Mutating an antibody Fv against a MaoC-like domain-containing protein

A tyrosine stood out in the largely helical site on the target, a MaoC-like domain-containing protein from Pseudomonadota, because both chains of the starting antibody reached it. Every structure and binding outcome described here came from computation, not from experiment.

The target sequence was: MQKTVKQTQALFDNYGVLNGDNDILHYDDAYAKQRGFRGTLGHGLMYTAYVCDLGAKKFGRDWHYKGRLTVKYVRGVCPGDDLVTTITSDNQVHCKSQFDTTLVGTVGLA

The starting Fv was: VH: QVQLVQSGAEVKKPGSSVKVSCKASGGTFSNYFLHWVRQAPGQGLEWIGRILAVDGFINYNQKFKGRATITADKSTSTAYMELSSLRSEDTAVYYCARLDIGQRDALVYWGQGTLVTVSS VL: QIQLTQSPSSLSASVGDRVTITCSASSSSNRFYWYQQKPGKAPKAWIYYISNLFSGVPSRFSGSGSGTDYTLTISSLQPEDFATYYCQQFGSALYTFGGGTKVEIK

Numbering ran sequentially along each chain, without an antibody scheme, and residues not marked VH or VL belonged to the target. That tyrosine, Tyr27, lay between an acidic patch at Asp13, gripped by VL, and a surface around Asp28 and Tyr31, covered by VH CDR2. Each mutant was made from and compared with the best design so far, the incumbent.

Variant VH p.Arg104Asn/VL p.Arg31Val behaved in prediction as a severely compromised binder. VH Arg104 had hydrogen-bonded to Asn22 and leaned on Tyr27. VL Arg31 had formed a salt bridge with Asp13 and a hydrogen bond to the Tyr27 backbone. Shorter, neutral side chains probably could not replace them, but the mutant could not be placed reliably, and neither mutation could be blamed alone.

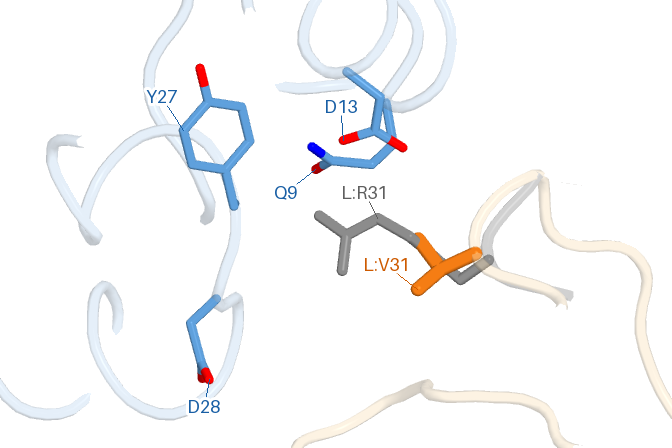
VL p.Arg31Val is overlaid on the earlier pose, with the old side chain gray, the new one orange, and target Gln9, Asp13, Tyr27 and Asp28 blue. Each close-up shows one of several predicted models, with close polar atoms joined by dashes; the description keeps to bonds found in a majority of the models.

Upon VH p.Ile101Val, the complex was predicted to form about as readily, and the incumbent stayed. Both residues hydrogen-bonded to Asn22 through their backbone, which plausibly made the lost methyl group unimportant.

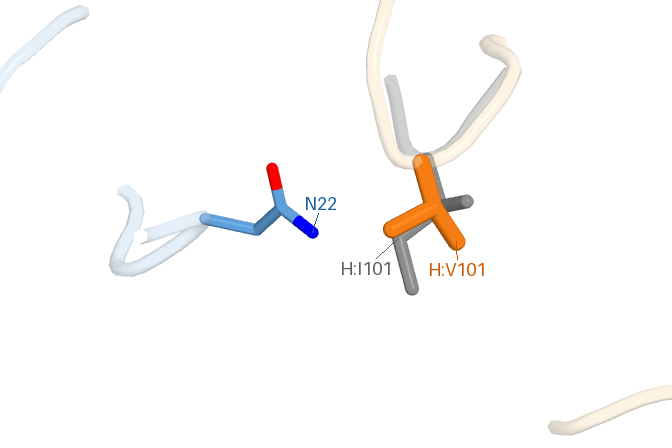
VH p.Ile101Val is shown beside target Asn22.

With VL p.Arg31Asn/p.Ala93Val, engagement was expected to be greatly impaired. VL Ala93 had only grazed Ala30, so removing the charged partner of Asp13 seemed the likelier cause, although no dependable model of the complex emerged.

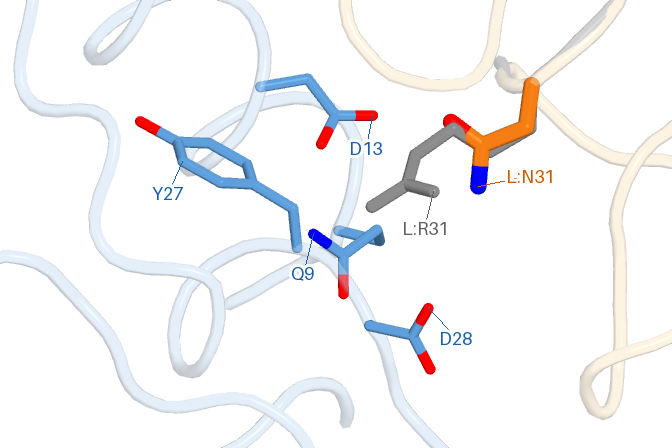
VL p.Arg31Asn is overlaid on the earlier pose near target Gln9, Asp13 and Tyr27.

The predicted effect of VH p.Asp55Trp/p.Arg104Met was much weaker binding. VH Asp55 had hydrogen-bonded to Tyr31 and paired with Arg35. Tryptophan lacked its charge, and methionine could not donate the hydrogen bond that VH Arg104 had made to Asn22. Either loss might have mattered, and the new arrangement remained uncertain.

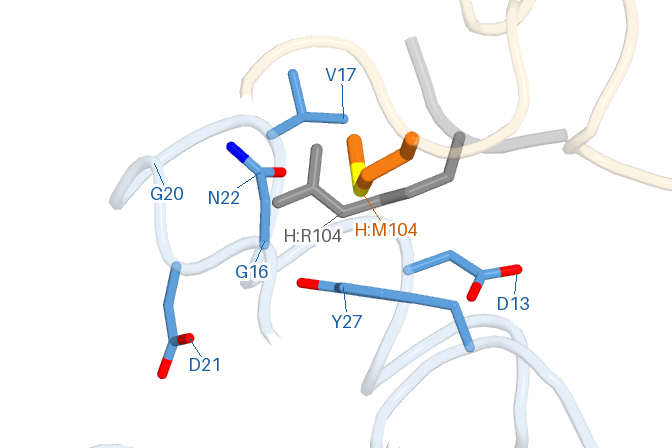
VH p.Arg104Met is shown among target Val17, Asn22 and Tyr27.

When VH p.Phe57Ser was set against the incumbent, its computed binding was judged far worse. The phenyl ring had rested against Ala30, Tyr31 and Gln34. Small, polar serine presumably could not cover this helical face, and the mutant found no convincing orientation.

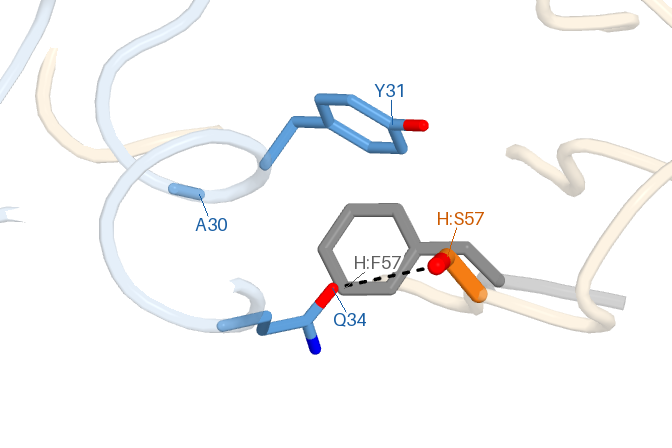
VH p.Phe57Ser is shown facing target Ala30, Tyr31 and Gln34.

Variant VL p.Asn30His behaved as an improved binder in the model and became the incumbent. Asparagine had touched Ala10 and hydrogen-bonded to Asp13. Histidine lay against both and hydrogen-bonded to Asn14, while VH Gln103 gained contact with Tyr27. The imidazole ring may have suited this helix by offering more surface while remaining polar.

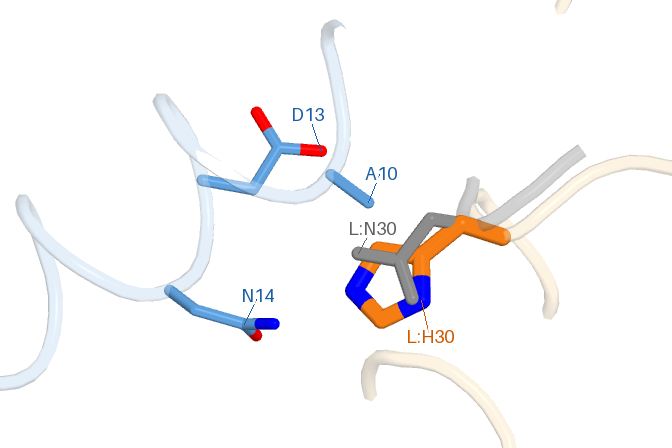
VL p.Asn30His is shown with target Ala10, Asp13 and Asn14.

Upon VH p.Phe57Tyr/p.Gln103Leu, the modelled complex formed about as readily, so neither mutation was kept. The new tyrosine retained Tyr31 and Gln34 but not Ala30, and leucine retained Tyr27 but not Asn22. VH Asp55 also settled against Tyr31. Small gains and losses may have cancelled.

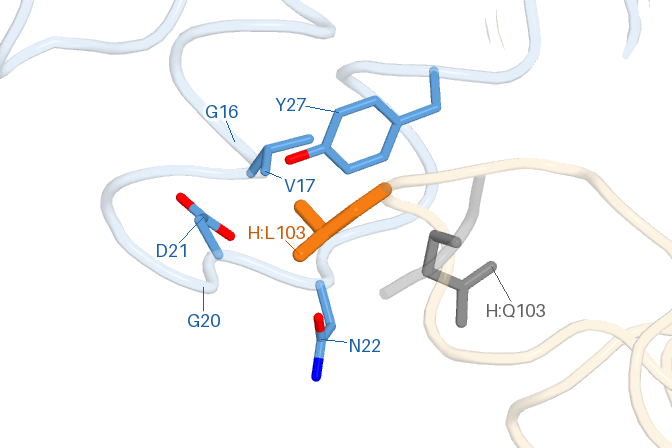
VH p.Gln103Leu is shown near target Asn22 and Tyr27, with the earlier binder overlaid on the new pose.

Once the binder took on VH p.Phe57Ile, its predicted engagement was badly impaired. No trustworthy placement replaced the ring's fit on Ala30, Tyr31 and Gln34. Read alongside serine and tyrosine, this suggested that hydrophobicity was not enough and that the helix favored a flat aromatic ring.

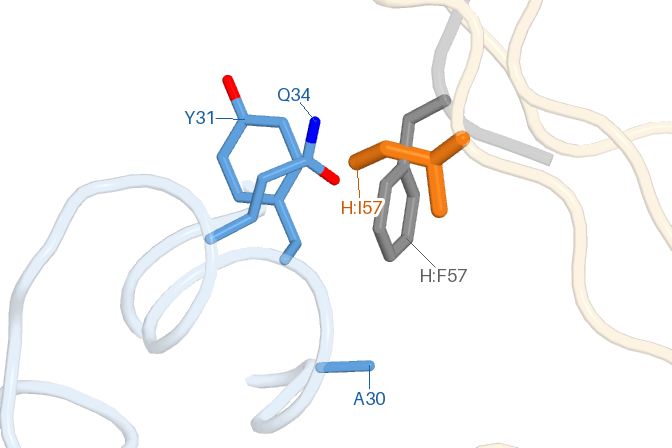
VH p.Phe57Ile is shown against target Ala30, Tyr31 and Gln34.

The expected effect of VH p.Gly102Arg/p.Asp105Leu was stronger binding, and both mutations were carried forward. VH Asp105 had sat close to the similarly negative Asp28, whereas leucine nestled against Tyr27. VH residue 102 only brushed Asn22, before and after. Elsewhere, VH Ile101 gained packing against Asn22 and Tyr27, and VH Arg104 against Val17, while VH Gln103 left Tyr27 and VL Arg31 lost its packing, though not its salt bridge, with Asp13. Relief of repulsion was a plausible explanation, but neither mutation was tested alone.

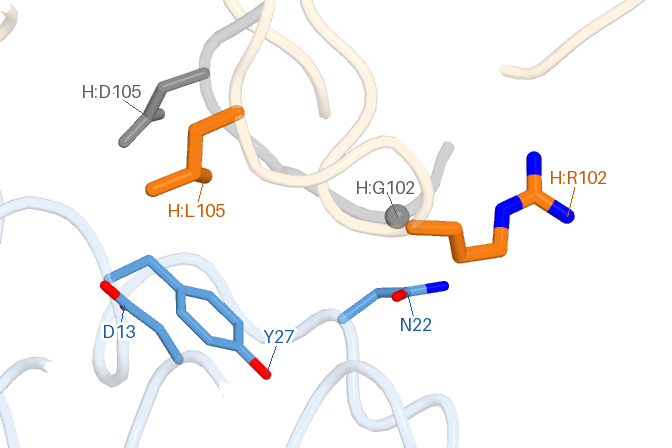
VH p.Gly102Arg/p.Asp105Leu is shown with target Asp13, Asn22 and Tyr27.

Compared with this incumbent, VL p.Arg31Asn was judged far worse in predicted binding. Arginine had touched Gln9, paired with Asp13 and hydrogen-bonded to the Tyr27 backbone, whereas asparagine scarcely reached Asp13. This mutant isolated the position and implied that arginine's length and charge helped it span separate parts of the site.

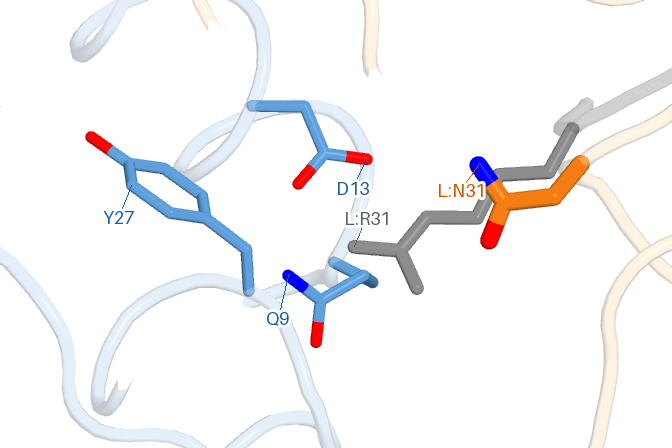
VL p.Arg31Asn is shown with target Gln9, Asp13 and Tyr27.

Variant VH p.Asn31Ile/VL p.Arg31Asn was modelled as a heavily compromised binder. Its position on the target was unresolved. VH Asn31 had made only glancing contact with Ile24, and losing the VL arginine was probably sufficient to explain the result.

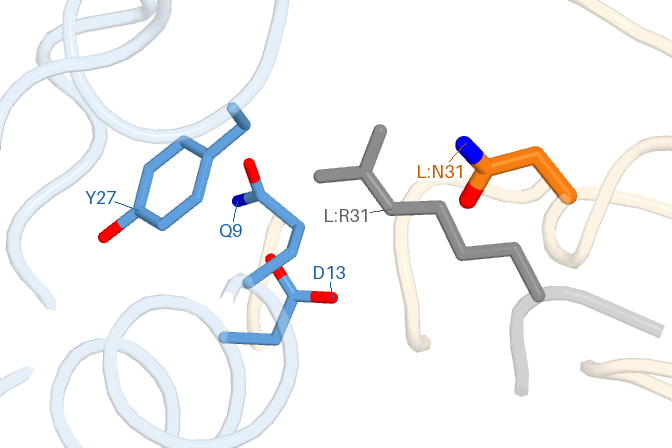
The VL p.Arg31Asn mutation of this pair is shown near target Gln9, Asp13 and Tyr27.

Upon VL p.His30Arg/p.Arg31Asn, the complex was predicted to form far less readily. In the incumbent, VL His30 now lay against Gln9 and Ala10 and hydrogen-bonded to Asp13. The mutant yielded no reliable geometry, but an arginine one position earlier apparently could not stand in for VL Arg31.

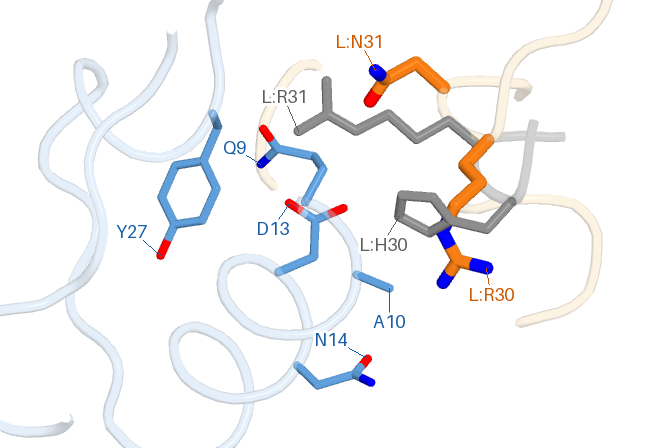
VL p.His30Arg/p.Arg31Asn is shown beside target Gln9, Ala10, Asp13, Asn14 and Tyr27.

With VH p.Phe33Pro, engagement was expected to be roughly preserved, and the incumbent remained. Phenylalanine had contacted Asp28, while proline met Ile24, and VL Tyr49 lost its contact with Asp13. The new nonpolar contact may have offset these losses.

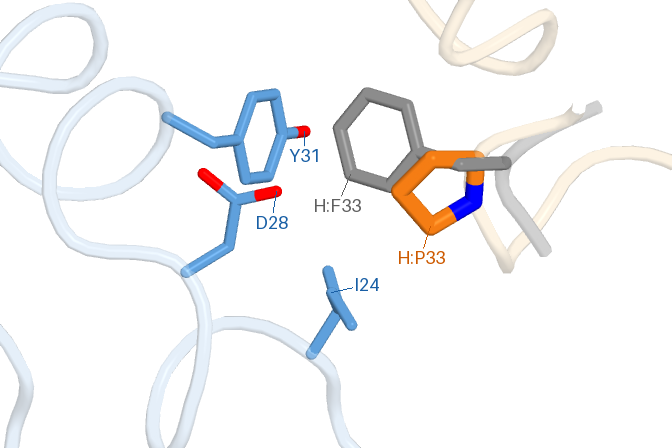
VH p.Phe33Pro is shown with target Ile24, Asp28 and Tyr31.

The computed effect of VL p.Tyr49Ala was binding neither clearly stronger nor weaker, and it was not adopted. Tyrosine had rested on Asp13, and alanine made no lasting contact. Unlike the ring at VH position 57, this one appeared dispensable.

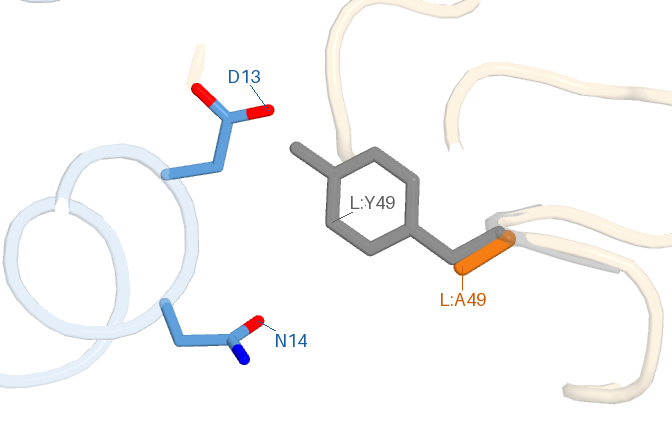
VL p.Tyr49Ala is shown near target Asp13 and Asn14.

Set against the incumbent, VH p.Phe57Tyr/p.Ile101Arg was judged better in predicted binding and replaced it. Tyrosine again kept Tyr31 and Gln34 and released Ala30. Arginine gave up isoleucine's packing against Asn22, Ile24 and Tyr27 and merely skimmed Asn22, so the mutated residues' own contacts did not explain the gain. Their neighbors changed, however. VH Arg102 hydrogen-bonded to the Val17 backbone, VH Gln103 met Asn22, VH Phe33 traded Asp28 for Tyr31, and VH Leu105 left Tyr27. The pair may have helped indirectly by reseating the loops.

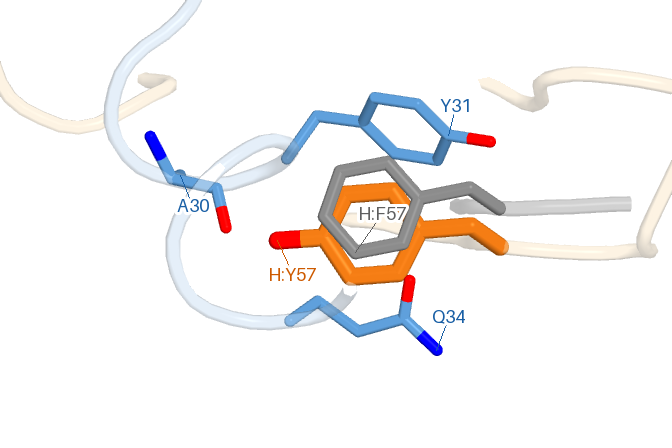
VH p.Phe57Tyr is shown against target Ala30, Tyr31 and Gln34.

Variant VH p.Arg101Val/VL p.Phe90Tyr behaved in prediction as a compromised binder and was dropped. Locally, both mutations added contact. Valine pressed against Asn22 and Tyr27, and tyrosine hydrogen-bonded to Asp28, which phenylalanine had hardly reached. Yet the recent gains at VH Phe33, VH Arg102 and VH Gln103 disappeared, suggesting that the wider arrangement counted for more than these additions.

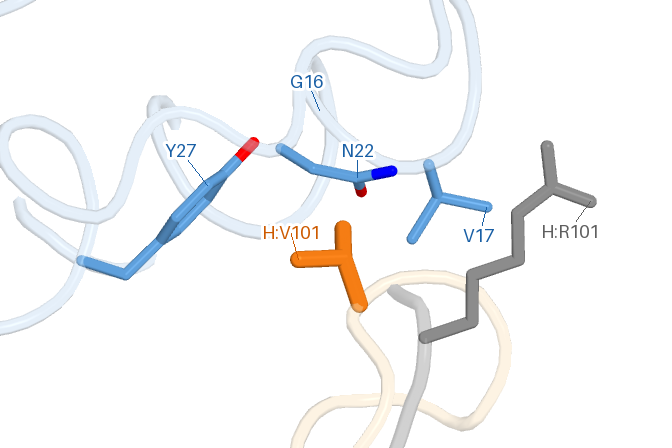
VH p.Arg101Val is shown near target Val17, Asn22 and Tyr27, with the earlier binder overlaid on the new pose.

The best design therefore carried VH p.Phe57Tyr/p.Ile101Arg/p.Gly102Arg/p.Asp105Leu and VL p.Asn30His. Its predicted binding was far better than that of the starting Fv, and its interface was modelled with moderate confidence.

Its sequence was: VH: QVQLVQSGAEVKKPGSSVKVSCKASGGTFSNYFLHWVRQAPGQGLEWIGRILAVDGYINYNQKFKGRATITADKSTSTAYMELSSLRSEDTAVYYCARLDRRQRLALVYWGQGTLVTVSS VL: QIQLTQSPSSLSASVGDRVTITCSASSSSHRFYWYQQKPGKAPKAWIYYISNLFSGVPSRFSGSGSGTDYTLTISSLQPEDFATYYCQQFGSALYTFGGGTKVEIK

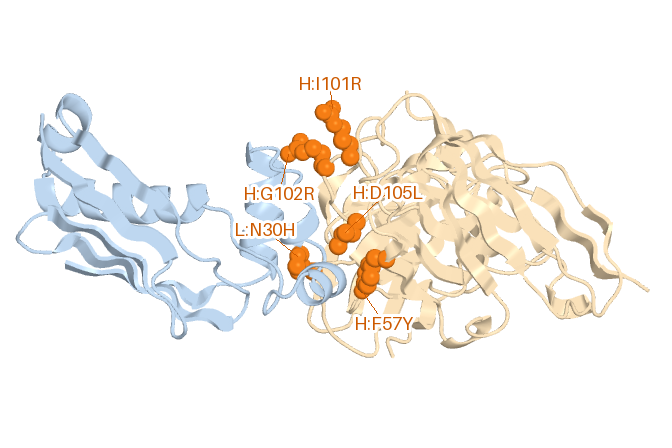
The whole final complex is shown with the target pale blue, the binder pale orange, and side chains that differ from the start as orange spheres.

The predictions most clearly favored arginine at VL 31, linking Asp13 to the Tyr27 backbone, and phenylalanine or tyrosine at VH 57, covering Tyr31 and Gln34. They also preferred histidine to asparagine at VL 30. In VH CDR3 they favored arginines at 101 and 102 and leucine in place of the aspartate at 105, though each arrived as part of a pair. VH Arg50, paired with Asp28, and VH Leu52, against Ile24 and Tyr31, supported the interface but were never varied. VH Asp55 and VH Arg104 seemed prudent to keep, having been replaced only in double mutants that fared badly, whereas VH 33 and VL 49 tolerated the substitutions tried. The changes to avoid were shortening and neutralizing VL Arg31, removing the ring at VH 57 and, probably, placing a negative charge beside Asp28.